Client: My target is the addiction module toxin RelE, from candidate phyla bacteria: MMEFLYHDGIKNEIAATERRFRNIQQAISAFERLCEVQFNPMLPKQVIAPAKLHRVTQNDIWTMWKVELVVSNSGLRPNQYPRVWFAVKGSVLVFLCFSTHMDNYNTKECTDVALSRVTDFF

The starting design is this nanobody: QVQLQESGGGLVQAGGSLRLSCTTSGFTSSGYGLSWFRQAPGEEREFVGKIYTVVDNARYADSVKGRFTISRDNAKNTFYLQMNSLKTEDTAVYYCAAEGGRGVYYYWGQGTQVTVSS

Here is the predicted structure of the unmutated complex.
Amino acid sequence: MMEFLYHDGIKNEIAATERRFRNIQQAISAFERLCEVQFNPMLPKQVIAPAKLHRVTQNDIWTMWKVELVVSNSGLRPNQYPRVWFAVKGSVLVFLCFSTHMDNYNTKECTDVALSRVTDFF
Amino acid sequence: QVQLQESGGGLVQAGGSLRLSCTTSGFTSSGYGLSWFRQAPGEEREFVGKIYTVVDNARYADSVKGRFTISRDNAKNTFYLQMNSLKTEDTAVYYCAAEGGRGVYYYWGQGTQVTVSS
Repeated sequence: MMEFLYHDGIKNEIAATERRFRNIQQAISAFERLCEVQFNPMLPKQVIAPAKLHRVTQNDIWTMWKVELVVSNSGLRPNQYPRVWFAVKGSVLVFLCFSTHMDNYNTKECTDVALSRVTDFF
Repeated sequence: QVQLQESGGGLVQAGGSLRLSCTTSGFTSSGYGLSWFRQAPGEEREFVGKIYTVVDNARYADSVKGRFTISRDNAKNTFYLQMNSLKTEDTAVYYCAAEGGRGVYYYWGQGTQVTVSS
């Protein structure tokens, strides 16, 4: 069973998005269920679309990923879906950064932020 | 029902040490964040430090780093704040708190008074 942790910074980013768009928490919950299967250390199975999921970096301890979070019925168009950075070590998955079209998907800045935030956990 | 209860507060001289305890119950998740906050009279509640139940890494406010240590005993559903080298500025009501709703809200204890005399 995987354990899901959230950096305090991503909580603020999610909350800001929730002020304008519906179903963000429901999408995150659905994504957690996919992660239980995809990143299960005992029996992993690819259930997240490969085109949506990208390895950002890795070391001997953890792997960092970026995903396009599908948020149905949210008021977001498909080209506006958020991007989420997270890291996986064994059965622990930590959510690190959340970026939207409102931030112009500043991928370089969010990757740097996620690398800084991951040190609070690993 | 989630419940938190602090204990271990009291009067201590500057330079002394004190250990606070927070007993937790009613949680349905194993990976929640546990925090200490403090509030002096007339001040806003201030973050002190945080630990998660599933990782050993703790985070501290700059004002207490090196003097305070958070630890846990999962078998007793208790986590601790060890306060060393206490200063009069550390005088406050200390609260333990646990995250709910992915950190959208907190469950709070009742608080325990710590008074540091010179």

How does it sit on the target?

Consultant: All structures and binding effects here come from a computer model, not from measurement. Numbering is sequential along each chain, with no antibody scheme.

The binder's CDR1 hydrogen-bonds to target Glu3. In CDR2, Tyr52, Val54 and Val55 gather around Leu5 on a target strand, while Asn57 and Arg59 reach the helix around target Asp120. Binder Lys50 and Arg59 form salt bridges with target Asp8. In CDR3, Glu99 pairs with target Lys11, and Arg102 reaches target Tyr6, Gln25, Ile28, Ser29 and Glu32.

Client: What does the mutation Gly103Ser do in CDR3?

Consultant: The glycine only grazes target Lys11. Serine brings a predicted gain, and this variant becomes the current lead. Ser103 makes a backbone hydrogen bond to Lys11, and binder Val104 settles against the same lysine. Serine may steady the loop in a suitable shape.

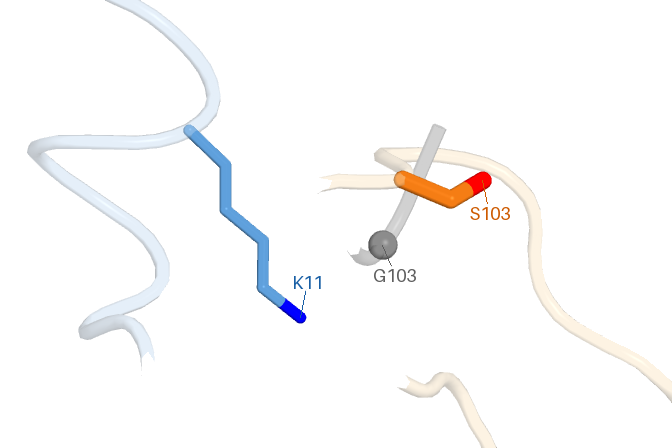
Gly103Ser beside target Lys11, with the old side chain in gray, the new one in orange and target residues in blue. Only one of the repeated predictions is pictured each time, with dashes for its possible hydrogen bonds; the text follows the consensus of the predictions, so the two can differ.

Client: And adding Gly31Ser in CDR1?

Consultant: Gly31 brushes target Glu3, Phe4 and Leu5. The variant is predicted to bind far better, so the current lead now carries both serines. Ser31 hydrogen-bonds to Glu3, and binder Tyr106 comes to rest against target Asp8, though a few packing contacts fade elsewhere. A small hydrogen-bond donor plausibly suits this acidic spot on the strand.

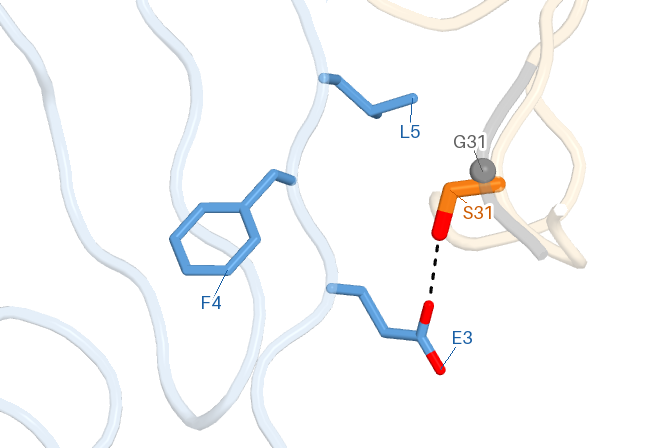
Gly31Ser with target Glu3, Phe4 and Leu5.

Client: How about Arg59Glu in CDR2?

Consultant: In the current lead, Arg59 lies against target Asp120 and forms a salt bridge with it. The mutation gives a large predicted loss and is dropped. Glutamate puts a negative charge beside that aspartate, so repulsion is the likely cause.

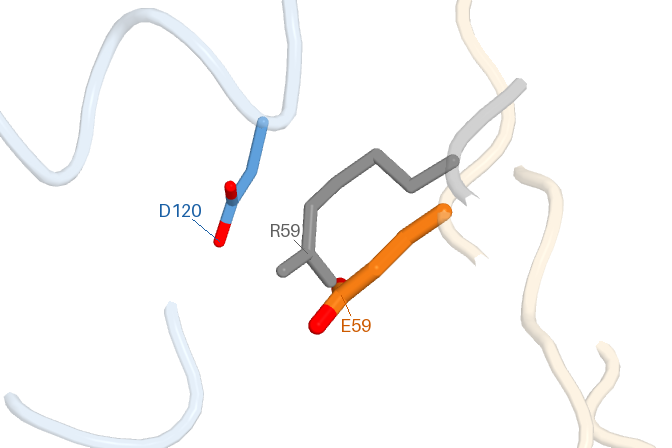
Arg59Glu with target Asp120.

Client: What happens with Tyr52Arg?

Consultant: This CDR2 ring rests on target Leu5 and Phe121. With arginine, the design is far less likely to bind, by the model, and the tyrosine stays. The variant cannot be placed reliably, so its contacts are unknown. A charge is presumably unwelcome on this hydrophobic patch.

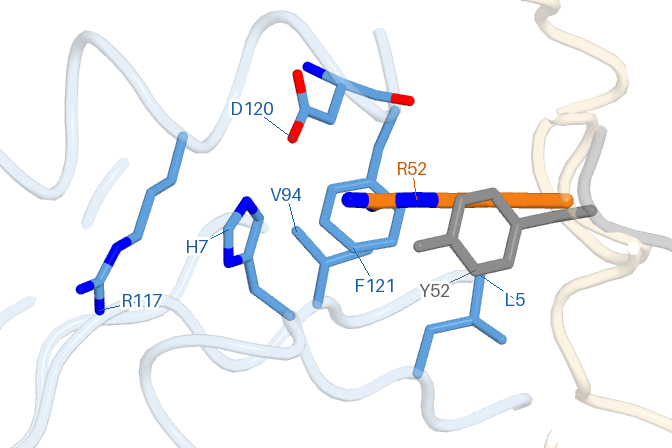
Tyr52Arg laid onto the earlier design's pose, with target residues including Leu5, Asp120 and Phe121.

Client: And Gly101Ser in CDR3?

Consultant: Gly101 has only faint contact with target Tyr6 and Lys11. The variant is far inferior by the score and is set aside. Ser101 gains a backbone hydrogen bond to Lys11, but binder Tyr106 lets go of target Asp8, and binder Lys50 nears the like-charged Lys11. A side chain here may force the loop to rearrange.

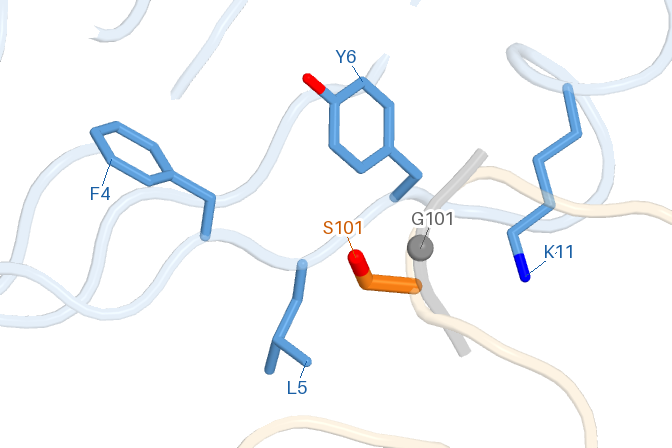
Gly101Ser with target Phe4, Leu5, Tyr6 and Lys11.

Client: What about Lys50Arg?

Consultant: Lys50, in CDR2, has a salt bridge to target Asp8. The swap is predicted to be neutral, so the current lead stands. Arginine hardly engages Asp8, which suggests that this salt bridge contributes little.

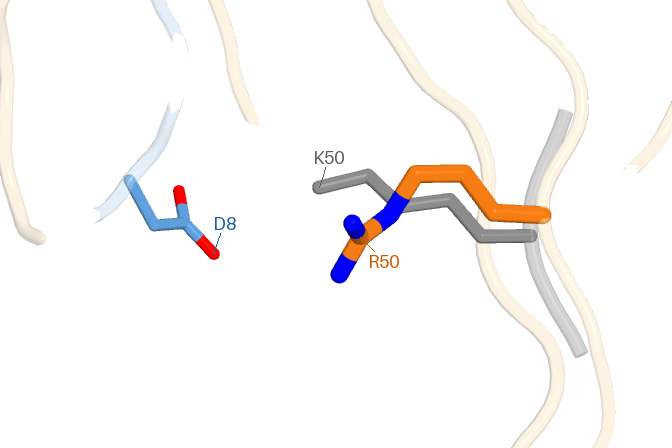
Lys50Arg with target Asp8.

Client: How does Gly101Gln fare?

Consultant: It replaces the same glycine that skims target Tyr6 and Lys11. It is predicted to bind much worse and is not kept. Glutamine makes no firmer contact with either. Binder Gly100 gains a backbone hydrogen bond to Lys11, while binder Tyr106 loses its packing against target Asp8. Together with the serine result, this suggests the loop needs glycine's small size or backbone freedom.

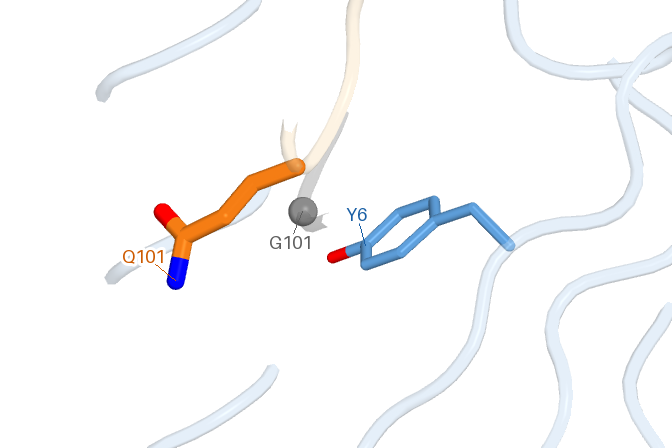
Gly101Gln with target Tyr6.

Client: What does Tyr52Asn give?

Consultant: The tyrosine covers target Leu5 and Phe121. Asparagine is predicted to be strongly deleterious and is discarded. It keeps Leu5 but loses Phe121, and in CDR3, Ser103 and Tyr106 lose their hydrogen bonds to the target. A short polar side chain probably cannot span the patch.

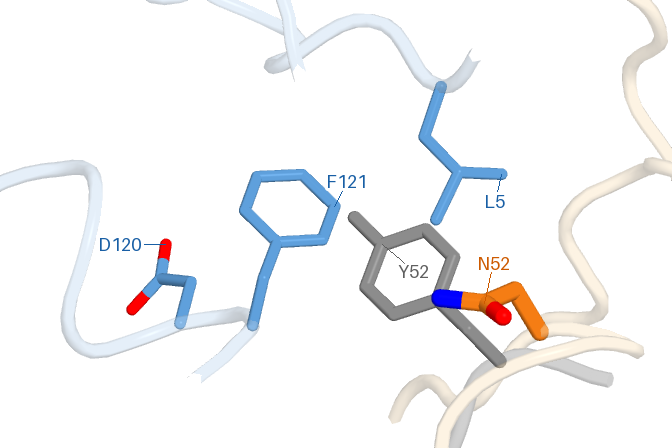
Tyr52Asn with target Leu5, Asp120 and Phe121.

Client: And Arg59Asn?

Consultant: Arg59 offers target Asp120 both packing and an opposite charge. This variant is inferior by the score, so arginine remains. Asparagine still touches Asp120 and hydrogen-bonds to its backbone, but the salt bridge is gone. Removing the positive charge seems to cost less than reversing it.

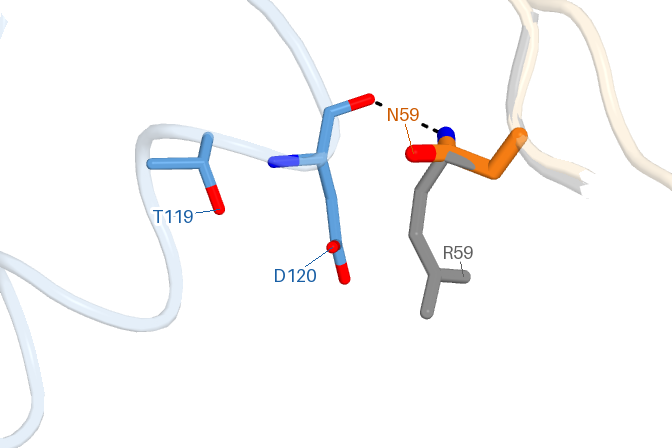
Arg59Asn with target Thr119 and Asp120.

Client: What of Val104Ile in CDR3?

Consultant: Val104 leans on target Lys11. Predicted binding is about the same, and the mutation is not carried forward. Isoleucine makes the same contact, so its extra carbon apparently adds nothing useful.

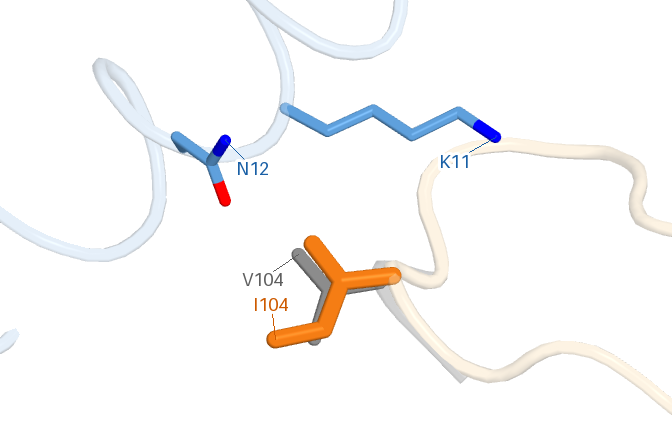
Val104Ile with target Lys11 and Asn12.

Client: How does Tyr52Phe compare?

Consultant: It takes the hydroxyl off the ring that sits on target Leu5 and Phe121. The result is a large predicted loss, and the current lead is unchanged. Phenylalanine keeps both contacts, so its packing does not explain the drop. The hydroxyl may matter: Tyr52 hydrogen-bonds to the backbone of target Tyr6 in the starting design, although that bond is not evident in the current lead.

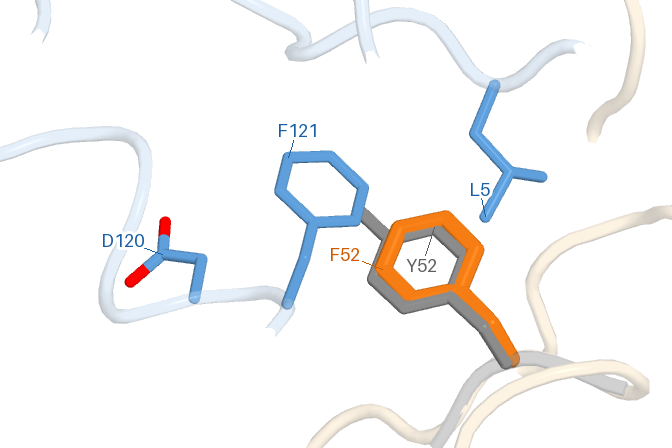
Tyr52Phe with target Leu5, Asp120 and Phe121.

Client: What about Asn57Glu in CDR2?

Consultant: Asn57 now only brushes Phe121 and Phe122 at the end of the target chain. By the model, the variant is much less likely to bind, so asparagine stays. No dependable pose emerges to explain it. Repulsion from nearby target Asp120 is one possibility.

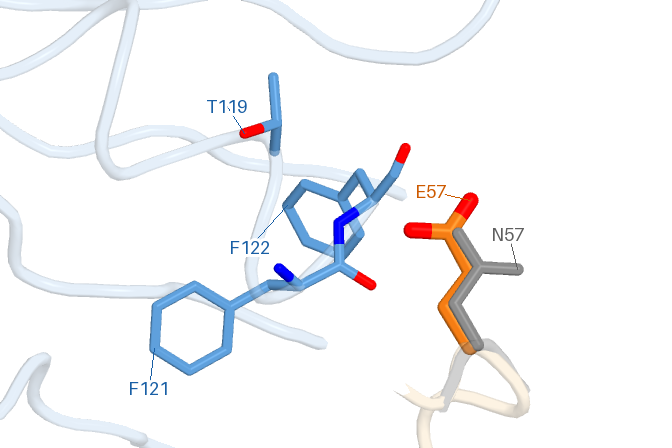
Asn57Glu laid onto the earlier design's pose, with target Thr119, Phe121 and Phe122.

Client: And Tyr106Val in CDR3?

Consultant: Tyr106 lies against target Asp8 and hydrogen-bonds to it. The valine variant is predicted to bind worse and is dropped. Valine finds no lasting target contact, and the backbone hydrogen bond to target Lys11 shifts from binder Ser103 to Gly101. It probably lacks both the reach and the polar tip to engage Asp8.

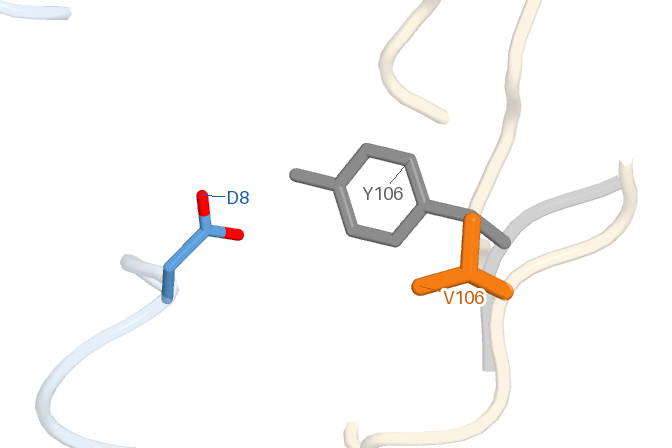
Tyr106Val with target Asp8.

Client: What does Val54Ala do?

Consultant: This CDR2 valine touches Glu3, Leu5 and Val92 on the target's strands. Alanine is predicted to be deleterious and is not adopted. It retains only Glu3, so the lost hydrophobic contact is the likely cost.

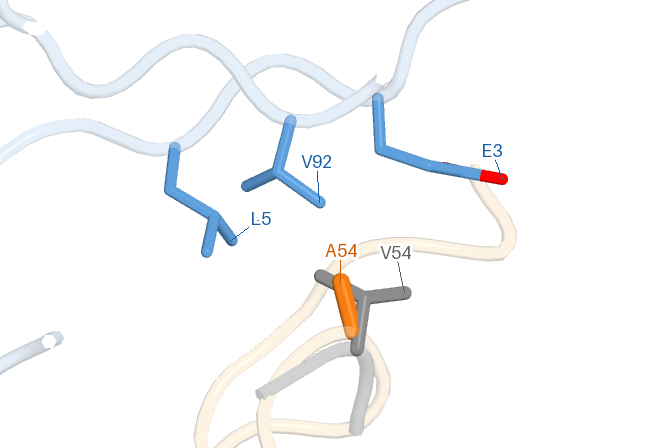
Val54Ala with target Glu3, Leu5 and Val92.

Client: And next door, Val55Ile?

Consultant: In the current lead, Val55 rests against target Phe122. The variant is superior by the score and becomes the current lead. Isoleucine keeps Phe122 and also reaches target Leu5, Val92 and Phe121. Unlike at binder position 104, the extra carbon seems to have a hydrophobic hollow to fill.

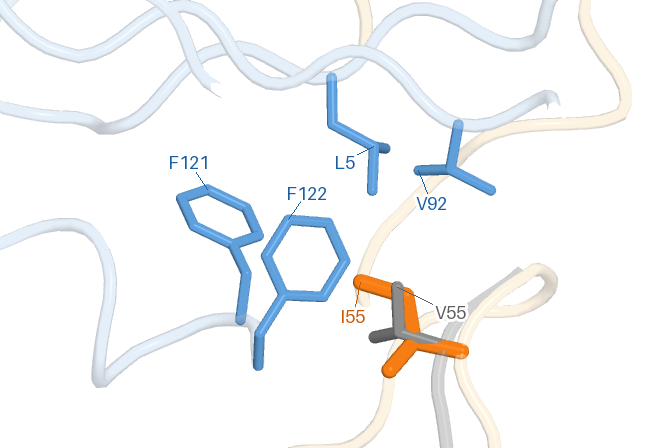
Val55Ile with target Leu5, Val92, Phe121 and Phe122.

Client: How about Arg59Lys?

Consultant: Arg59 now hydrogen-bonds to the backbone of target Thr119, alongside its packing and salt bridge with Asp120. The two designs are about level by the score, so arginine is retained. Lysine preserves the hydrogen bond and packing without the salt bridge. Given the glutamate and asparagine results, a long, positive side chain near Asp120 may matter more than an exact pairing.

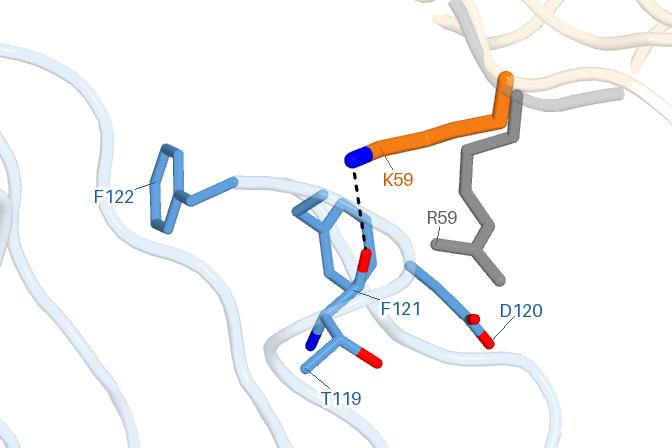
Arg59Lys with target Thr119, Asp120, Phe121 and Phe122.

Client: What happens with Ile55Trp?

Consultant: Ile55 nestles among target Leu5, Val92, Phe121 and Phe122. Tryptophan brings a large predicted loss, and isoleucine stays. The model settles on no trustworthy arrangement, so I can only infer that the double ring is too bulky for the space.

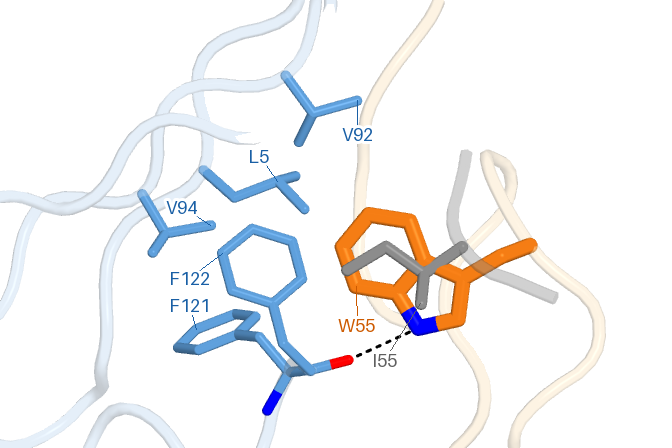
Ile55Trp with target Leu5, Val92, Val94, Phe121 and Phe122.

Client: And Val104Asp?

Consultant: Val104 still sits against Lys11 on a target helix. The variant is predicted to bind far worse and is set aside. Aspartate touches the lysine but forms no salt bridge, and binder Tyr106 loses its packing on target Asp8. Since valine and isoleucine fare alike, this position may favor nonpolar contact with the lysine's carbon chain, where a charge would be costly to bury.

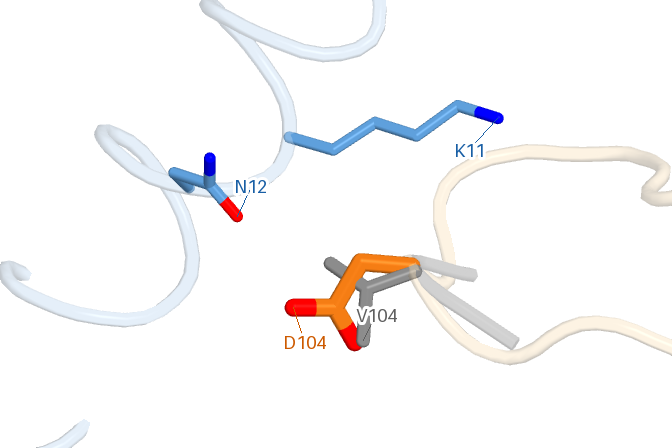
Val104Asp with target Lys11 and Asn12.

Client: Which design comes out best overall?

Consultant: Gly31Ser+Val55Ile+Gly103Ser, which is predicted to bind far better than the start and has a confidently modelled interface.

Its sequence is: QVQLQESGGGLVQAGGSLRLSCTTSGFTSSSYGLSWFRQAPGEEREFVGKIYTVIDNARYADSVKGRFTISRDNAKNTFYLQMNSLKTEDTAVYYCAAEGGRSVYYYWGQGTQVTVSS

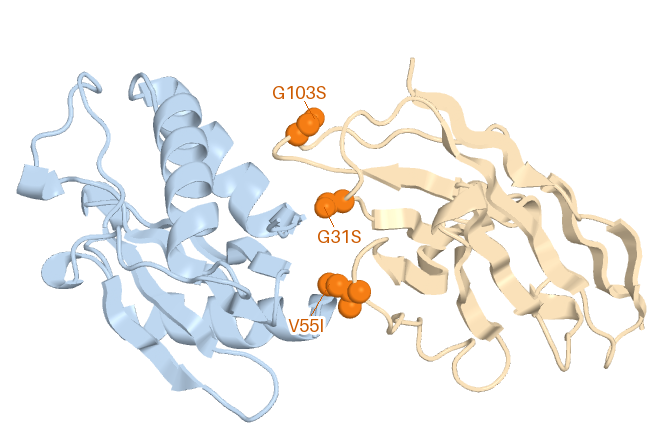
The whole final complex, with the target in pale blue, the binder in pale orange and the side chains that differ from the start as orange spheres.

Client: So what does this target want from a binder?

Consultant: The predictions favor snug CDR2 coverage of the hydrophobic patch formed by target Leu5, Val92, Phe121 and Phe122. On the binder, that means tyrosine at 52, valine at 54 and isoleucine at 55. Around the patch, they favor serine at 31 for target Glu3, and arginine or lysine at 59 for target Asp120.

In CDR3, they favor glycine at 101, serine at 103 and valine or isoleucine at 104 near target Lys11, with tyrosine at 106 for target Asp8. Binder Glu99 and Arg102 also contact the target, but no variant tests their importance.

The predictions argue against acidic residues at binder positions 57, 59 and 104, smaller side chains at 54 and 106, and a bulky ring at 55. They also discourage adding a side chain at 101 or replacing Tyr52, even with phenylalanine.